Q: What is the target, and where does the binder sit on it?

A: It is a response regulatory domain-containing protein from the Patescibacteria group. The binder, a nanobody, is modelled against helices and loops that present a phenylalanine-rich surface beside a cluster of acidic residues. All structures and binding effects here are computed, not measured.

Q: The target sequence is: MKVLIIEDDLFFQKFYSTKLTEVGFTADVASDGEQGIAKAREFMPDLIILDIIMPKRDGFGFLEDVAQDEGLKKIPILVFSTLGQEQDVQKALSLGAVGYVNKTFFDFDKLKERIEEAIKAKRP

The starting nanobody is: EVQLVESGGGLVQPGRSLTLSCAASGFTVRLKLLGWYRQAPGKQRELVAAIFIRNTMYADSVKGRFTISRDNAKNSIYLQMNSLRPEDTALYYCARSVKERGEPSYHYWGQGTQVTVSS

Folding the sequences together gives this model.
């Protein structure tokens, strides 16, 4: 199973990729929403982990761009962010995210289960 | 002023143990993403261990040998290094990740503490 991580912070990038590799996933990283689109096309992931706070093209911009791309819009997108306000959550969901996780409170030992849940939620 | 000050490095024989300390000032270590990086001569800096609230991660090369911990009362993080090998020889840095809306992510770095493992 392939997961693309769209996250500008190298610390979090490594944190995610290490946790994903521990559970047998193949991971790739992108550092902003623009690189995220290019990487999604190249990698064709089964799921995208998306941070909202990023330079250049932020996570909301990424969601908007994916919604306009017929090849990419089917890929489930699970937002992981420190932003926890209801308006941020609702905005992400309205733009097509399948879920929103506040990473401040998330137990990363549950990451595999959350990803599998998100993939199931996207497929009818 | 944000500062990270590492200590505890030194010269040790293979198989021995060493504990590194990182004292933080200008912020509290609770609820922060902090970690230990190392840079060996001629190599790129690599993340060794990280702690984020209750979550920890370790580079494959140190799993089972190194343990990261946090002491909120002393405003510090630690790296317990057991079963040291010559390939663990490096300058070890404490780092904190900062992520704020509207800005690129960045890190605060300490000055580093040297660990040398040799016979």
């Amino acid at each position: 199973m392939k997961v693309l991580i769209i996250e500008d912070d190298l610390f979090f990038q490594k944190f995610y990729s290490t946790k994903l590799t521990e559970v047998g996933f193949t991971a790739d990283v992108a550092s902003d929403g623009e690189q995220g689109i290019a990487k999604a096309r190249e990698f064709m992931p089964d799921l995208i982990i998306l941070d909202i706070i990023m330079p250049k093209r932020d996570g909301f911009g990424f969601l908007e761009d994916v919604a306009q791309d017929e090849g990419l819009k089917k890929i489930p997108i699970l937002v992981f962010s420190t932003l926890g306000q209801e308006q941020d959550v609702q905005k992400a969901l309205s733009l097509g995210a399948v879920g929103y996780v506040n990473k401040t409170f998330f137990d990363f030992d549950k990451l595999k289960e959350r990803i599998e849940e998100a993939i199931k939620a996207k497929r009818p | 002023e944000v500062q990270l000050v590492e200590s505890g490095g030194g010269l040790v024989q293979p198989g021995r143990s060493l504990t590194l300390s990182c004292a933080a000032s200008g912020f509290t270590v609770r609820l922060k993403l902090l970690g230990w990086y190392r840079q060996a001569p001629g190599k790129q800096r690599e993340l060794v261990a990280a702690i984020f609230i209750r979550n920890t991660m370790y580079a494959d090369s140190v799993k089972g040998r190194f343990t990261i911990s946090r002491d909120n009362a002393k405003n510090s993080i630690y790296l317990q290094m057991n079963s040291l090998r010559p390939e663990d020889t490096a300058l070890y840095y404490c780092a904190r990740s900062v992520k704020e809306r509207g800005e690129p992510s960045y890190h605060y770095w300490g000055q580093g503490t040297q660990v040398t493992v040799s016979s």

Numbering runs sequentially along each chain, with no antibody scheme. The first trial changes binder Glu103 to Tyr, in CDR3. What happens?

A: Glu103 has no lasting contact with the target, and predicted binding stays about the same. Tyrosine only grazes target Ile53, so its ring probably has little to contribute. The starting design is kept.

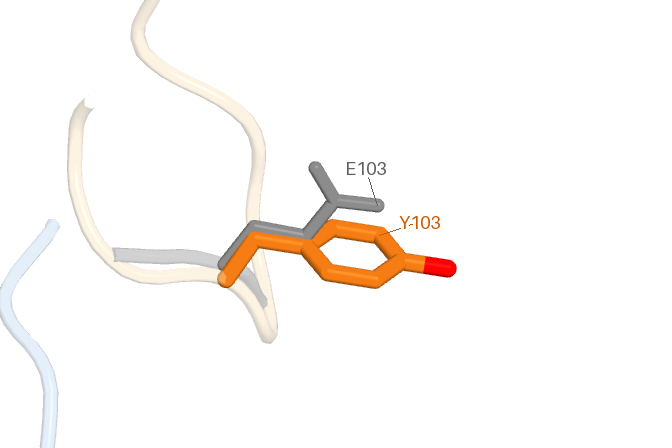
Glu103 to Tyr, with the old side chain gray and the new one orange; target residues, blue when drawn, are too distant to appear. Here and below, any dashes link polar atoms that lie close in one sampled model; only those that persist from model to model count as bonds in the text.

Q: What about Ile53 to Ser in CDR2, with Ser105 to Asn in CDR3?

A: Binder Ile53 rests against target Thr104, while Ser105 hydrogen-bonds to target Asp8 and touches Asp9. The pair is predicted to bind about as tightly and is not kept. Ser53 adds a hydrogen bond to the Thr104 backbone, but Asn105 loses the bonds to Asp8. A gain and a loss may cancel.

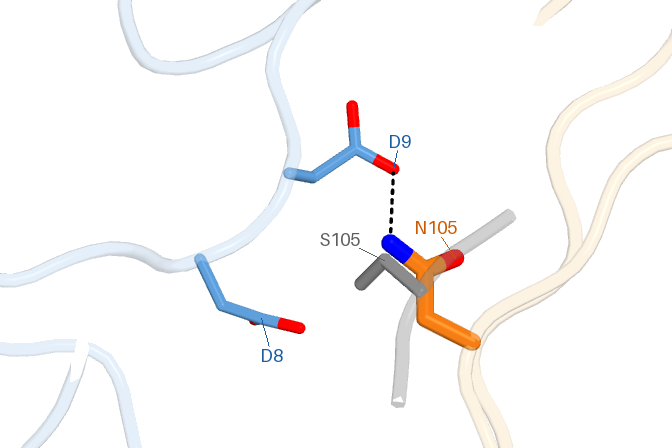
Ser105 to Asn, beside target Asp8 and Asp9.

Q: And Tyr58 to Phe, in CDR2?

A: Tyr58 only brushes target Thr18. Predicted binding hardly changes, so tyrosine stays. Phenylalanine makes the same faint contact, suggesting that the hydroxyl matters little.

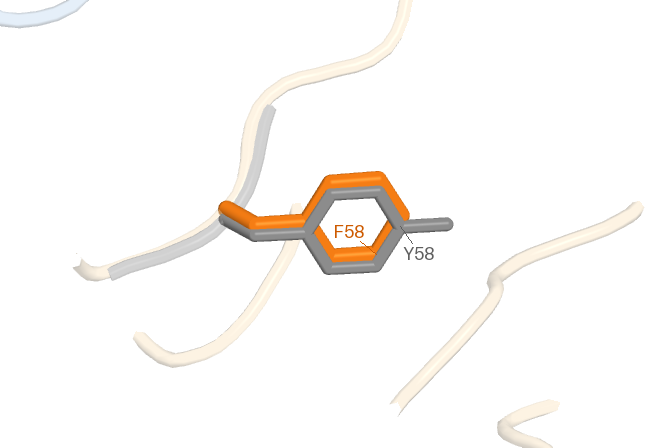
Tyr58 to Phe, with no target residue near enough to draw.

Q: How do Arg101 to Ser and Gly102 to Asp fare in CDR3?

A: Arg101 lies against target Leu83 and forms a salt bridge with Asp88; Gly102 has no stable contact. This is a much poorer predicted binder, and it cannot be placed reliably on the target. Losing the salt bridge, adding negative charge near an acidic surface or restricting a flexible glycine position could each contribute.

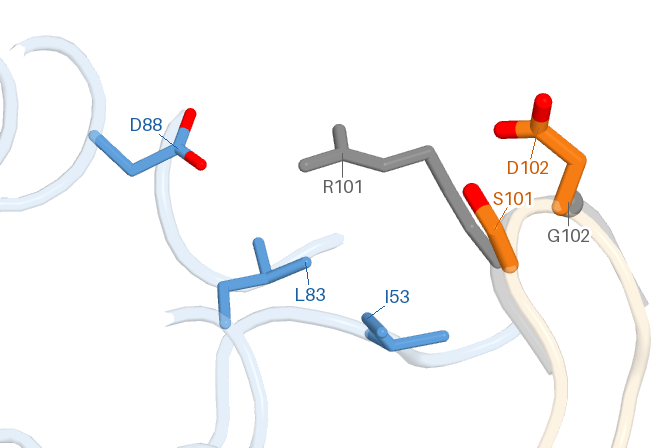
Arg101 to Ser and Gly102 to Asp, with target Ile53, Leu83 and Asp88.

Q: What does Asn55 to Val do in CDR2?

A: Asn55 touches target Phe15 and Phe108 and hydrogen-bonds to the backbone of Phe106 and Phe108. The variant is predicted to bind more weakly. Its placement is uncertain, but valine's side chain cannot form those hydrogen bonds, a likely cost.

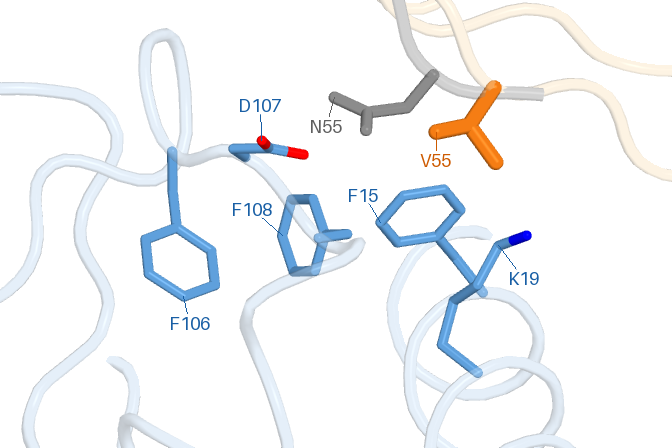
Asn55 to Val, near target Phe15, Phe106 and Phe108.

Q: And Met57 to Glu in CDR2, together with His107 to Asn in CDR3?

A: Met57 lies across target Lys14, Phe15 and Thr18, and His107 meets target Phe11. Predicted binding is weaker, with no dependable arrangement of the complex. A charge beside Phe15 or the loss of a ring against Phe11 could be responsible.

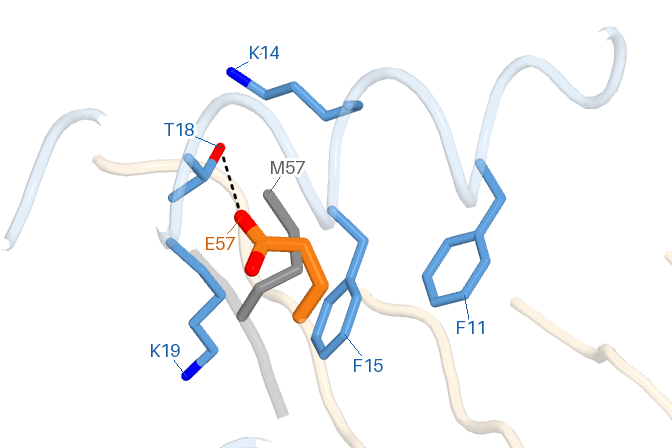
Met57 to Glu, near target Lys14, Phe15 and Thr18.

Q: What comes of Leu34 to Gly, in CDR1?

A: Leu34 scarcely reaches target Phe11. The result is a comparable predicted binder and is not adopted. Glycine is similarly peripheral, so the side chain probably does little at the interface.

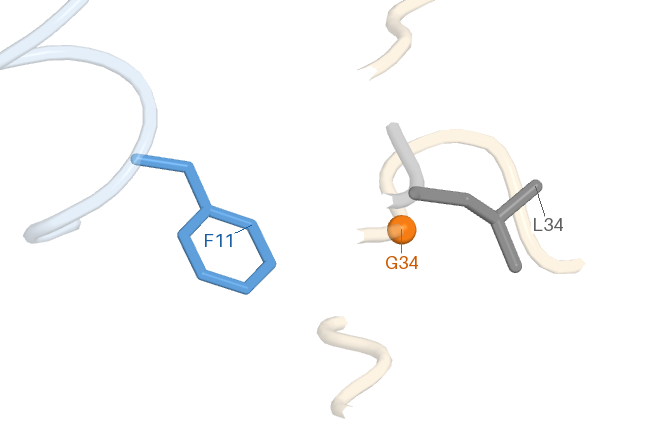
Leu34 to Gly, with target Phe11.

Q: How about Arg54 to Asn in CDR2, with Glu100 to Val in CDR3?

A: Arg54 contacts target Asp107, and Glu100 skims target Ile53. Predicted binding is about level, leaving the starting sequence as the best design so far. Val100 remains marginal and Asn54 gives up the Asp107 contact, which seems dispensable.

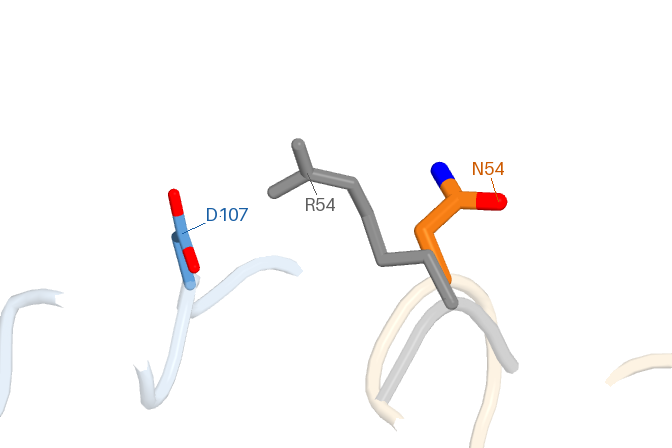
Arg54 to Asn, with target Asp107.

Q: What about Arg96 to Ile and Glu100 to Arg, both in CDR3?

A: Arg96 has no consistent target contact, and Glu100 just skims target Ile53. This variant is predicted to bind more tightly and becomes the best design so far. Ile96 only grazes target Phe11, and Arg100 target Ile53. Elsewhere, binder Trp109 comes against Phe11, while binder Leu47 leaves target Lys14. The benefit may be indirect, through the loop's shape, and neither mutation can be credited alone.

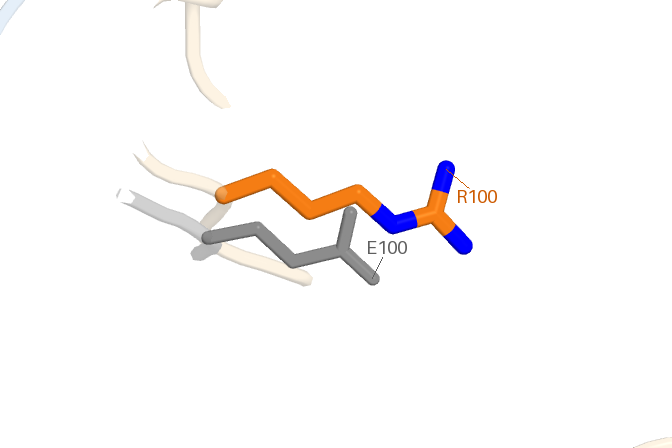
Glu100 to Arg, with no target residue within drawing range.

Q: With those carried forward, what does Leu33 to Asp do in CDR1?

A: Leu33 nestles among target Phe11, Phe12 and Phe15. The design is predicted to bind far more weakly and has no reliable placement. Burying a carboxylate among aromatic rings would strip it of water without supplying a partner, which probably explains the loss.

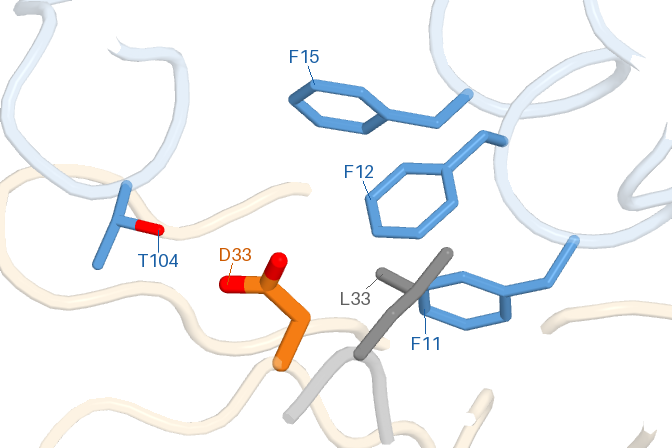
Leu33 to Asp, among target Phe11, Phe12 and Phe15.

Q: And Asn55 to Asp, with Glu103 to Thr?

A: Asn55 bonds to the target backbone at Phe106 and Phe108, while Glu103 now brushes target Pro55. The pair makes a poorer predicted binder. Asp55 retains its Phe108 contacts, but loses the Phe106 bond and sits near target Asp107 and Asp109. Thr103 makes no lasting contact. Repulsion at position 55 is plausible, though this trial does not isolate it.

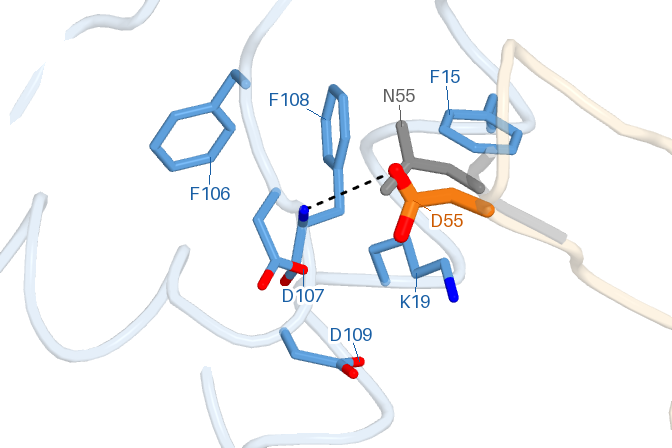
Asn55 to Asp, near target Phe106, Asp107, Phe108 and Asp109.

Q: What happens with binder Ile53 to Asn?

A: Ile53 rests against target Thr104. Predicted binding is tighter, making this the best design so far. Asn53 hydrogen-bonds to the Thr104 backbone, and binder Leu31 settles against target Thr104 and Phe105. A polar group seems to suit this exposed backbone. Ser53 made a similar bond without a net gain, but it came with a second mutation and did not bring the Phe105 contact.

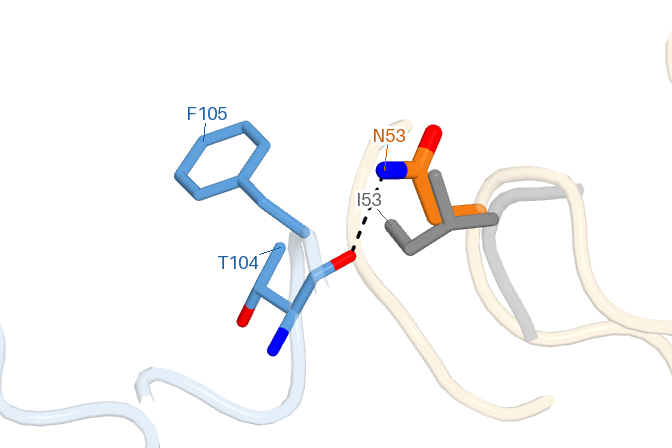
Ile53 to Asn, with target Thr104 and Phe105.

Q: Building on that, how does Leu33 to Pro fare?

A: Leu33 here contacts target Phe11 and Phe12. Proline gives a better predicted binder and is carried forward. It touches both rings, and binder Ala50 now meets target Phe11 and Phe15, although binder Tyr37 and Ala95 lose Phe11, and Asn55 loses Phe15. Unlike aspartate, proline keeps the position nonpolar, and its compact, rigid ring may let the surfaces fit more closely.

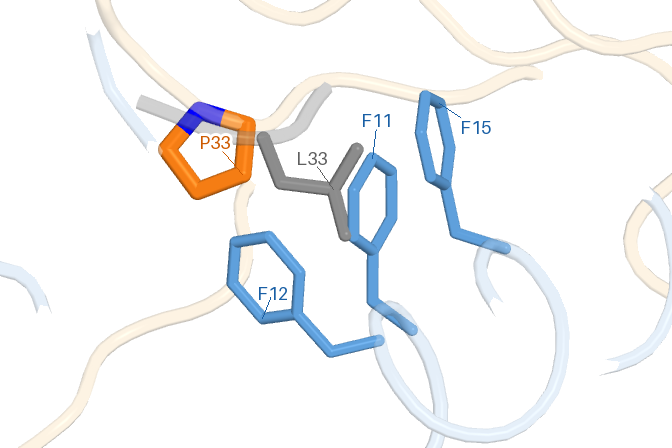
Leu33 to Pro, among target Phe11, Phe12 and Phe15.

Q: What about Ser97 to Lys, in CDR3?

A: Ser97 hydrogen-bonds to target Asp9 and touches Phe11. Predicted binding is far weaker. Lysine forms a salt bridge and a backbone hydrogen bond with target Asp8, but gives up the Asp9 bond and the Phe11 contact. Binder Asn55 also loses its bond to target Phe106. The long side chain may shift the interface, outweighing its favorable charge.

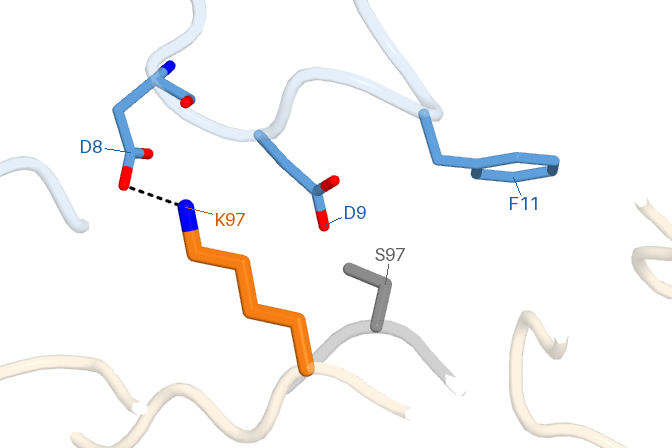
Ser97 to Lys, with target Asp8, Asp9 and Phe11.

Q: And Leu31 to Gly, in CDR1?

A: Leu31 leans on target Thr104 and Phe105. Without it, the design is predicted to bind more weakly. Glycine holds neither contact, and binder Thr56 loses its backbone hydrogen bond to target Lys19. Some packing appears elsewhere, but apparently not enough to replace the leucine.

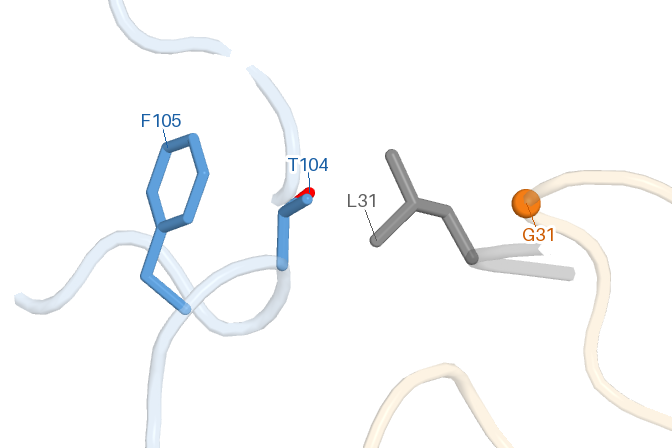
Leu31 to Gly, with target Thr104 and Phe105.

Q: What follows from Met57 to Leu in CDR2, with Lys99 to Arg in CDR3?

A: Met57 touches target Phe15 and Thr18. Lys99 forms salt bridges with target Glu7, Asp8 and Asp51, and lies against target Ile53 while bonding to its backbone. This is a far poorer predicted binder. Both replacements keep those interactions, so the contacts do not explain the drop. Side-chain shape may matter at either position.

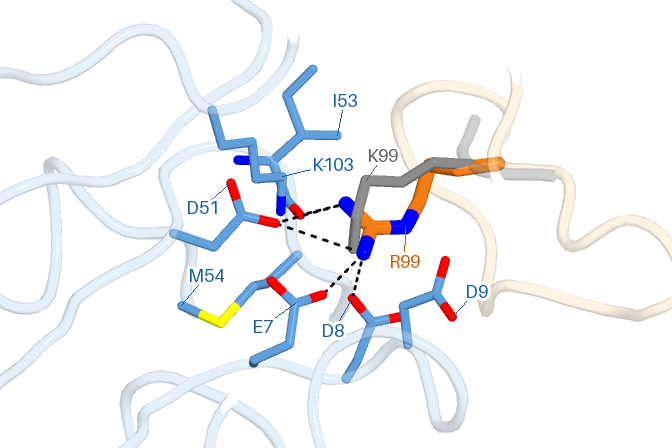
Lys99 to Arg, near target Glu7, Asp8, Asp51 and Ile53.

Q: How about Arg100 to Ala?

A: Arg100 only skims target Ile53. Predicted binding is essentially unchanged, and arginine stays. Alanine is equally marginal, suggesting that the earlier gain did not need the arginine side chain. It may have come from Ile96 or from removing Glu100.

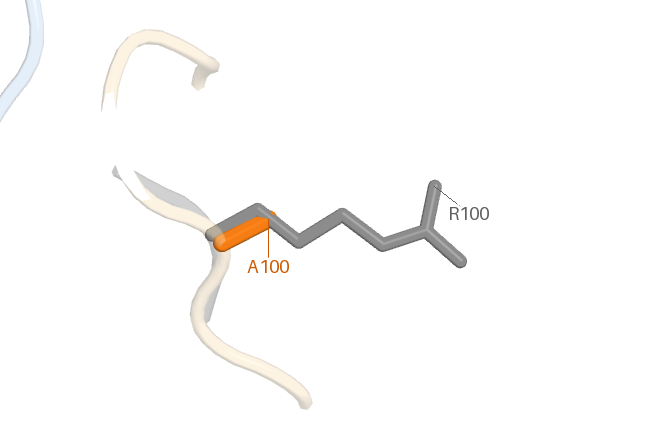
Arg100 to Ala, with no target residue close enough to show.

Q: And Ser97 to His?

A: Ser97 still bonds to target Asp9 and touches Phe11. With histidine, the design is predicted to bind much more weakly. Both interactions persist, so the contacts offer no clear cause. Taken with lysine, the result suggests limited room here.

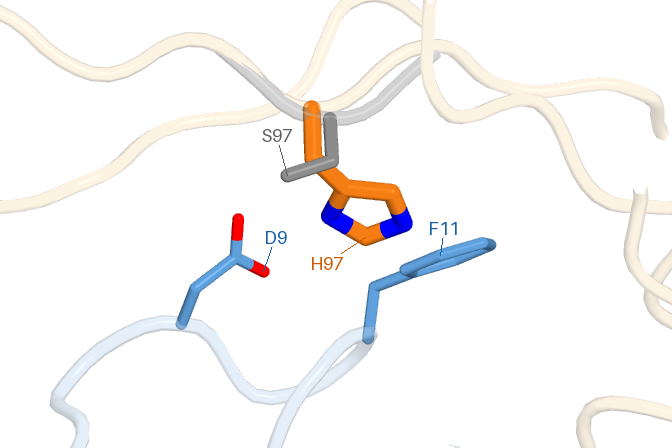
Ser97 to His, with target Asp9 and Phe11.

Q: Which design is best overall?

A: The one combining Leu33 to Pro, Ile53 to Asn, Arg96 to Ile and Glu100 to Arg. It is predicted to bind far more tightly than the starting nanobody, and its interface is modelled with confidence.

Its sequence is: EVQLVESGGGLVQPGRSLTLSCAASGFTVRLKPLGWYRQAPGKQRELVAAIFNRNTMYADSVKGRFTISRDNAKNSIYLQMNSLRPEDTALYYCAISVKRRGEPSYHYWGQGTQVTVSS

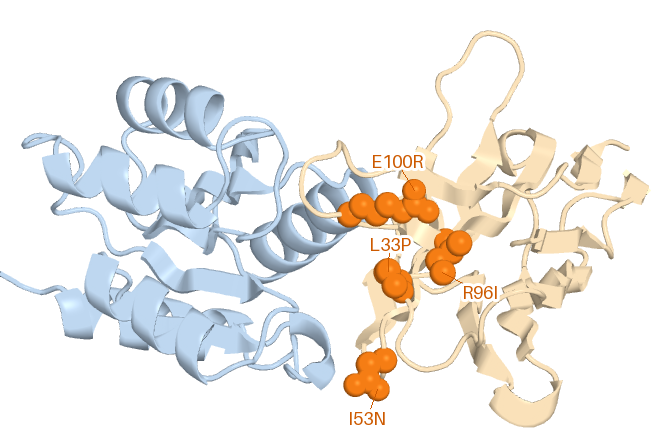
The whole final complex, with the target pale blue, the binder pale orange and side chains that differ from the start as orange spheres.

Q: So what does this target want from a binder?

A: The predictions favor nonpolar cover for target Phe11, Phe12 and Phe15, supplied by binder Pro33, Ala50, Phe52 and Met57, with Leu31 against target Thr104 and Phe105. Along the target backbone from Thr104 to Phe108, they favor neutral hydrogen-bonding side chains, namely binder Asn53 and Asn55.

At the acidic cluster, the favored design has a small serine at binder position 97, with Lys99 forming salt bridges and Ser105 hydrogen bonds. Met57, Lys99, Arg101 and Gly102 look safest left alone, although each changed only as part of a pair. Binder positions 34, 58, 100 and 103 appear more tolerant.

The predictions argue against acidic residues facing the phenylalanines or the target's own acids, bulk at position 97, and loss of the Leu31 packing or the Asn55 hydrogen bonds.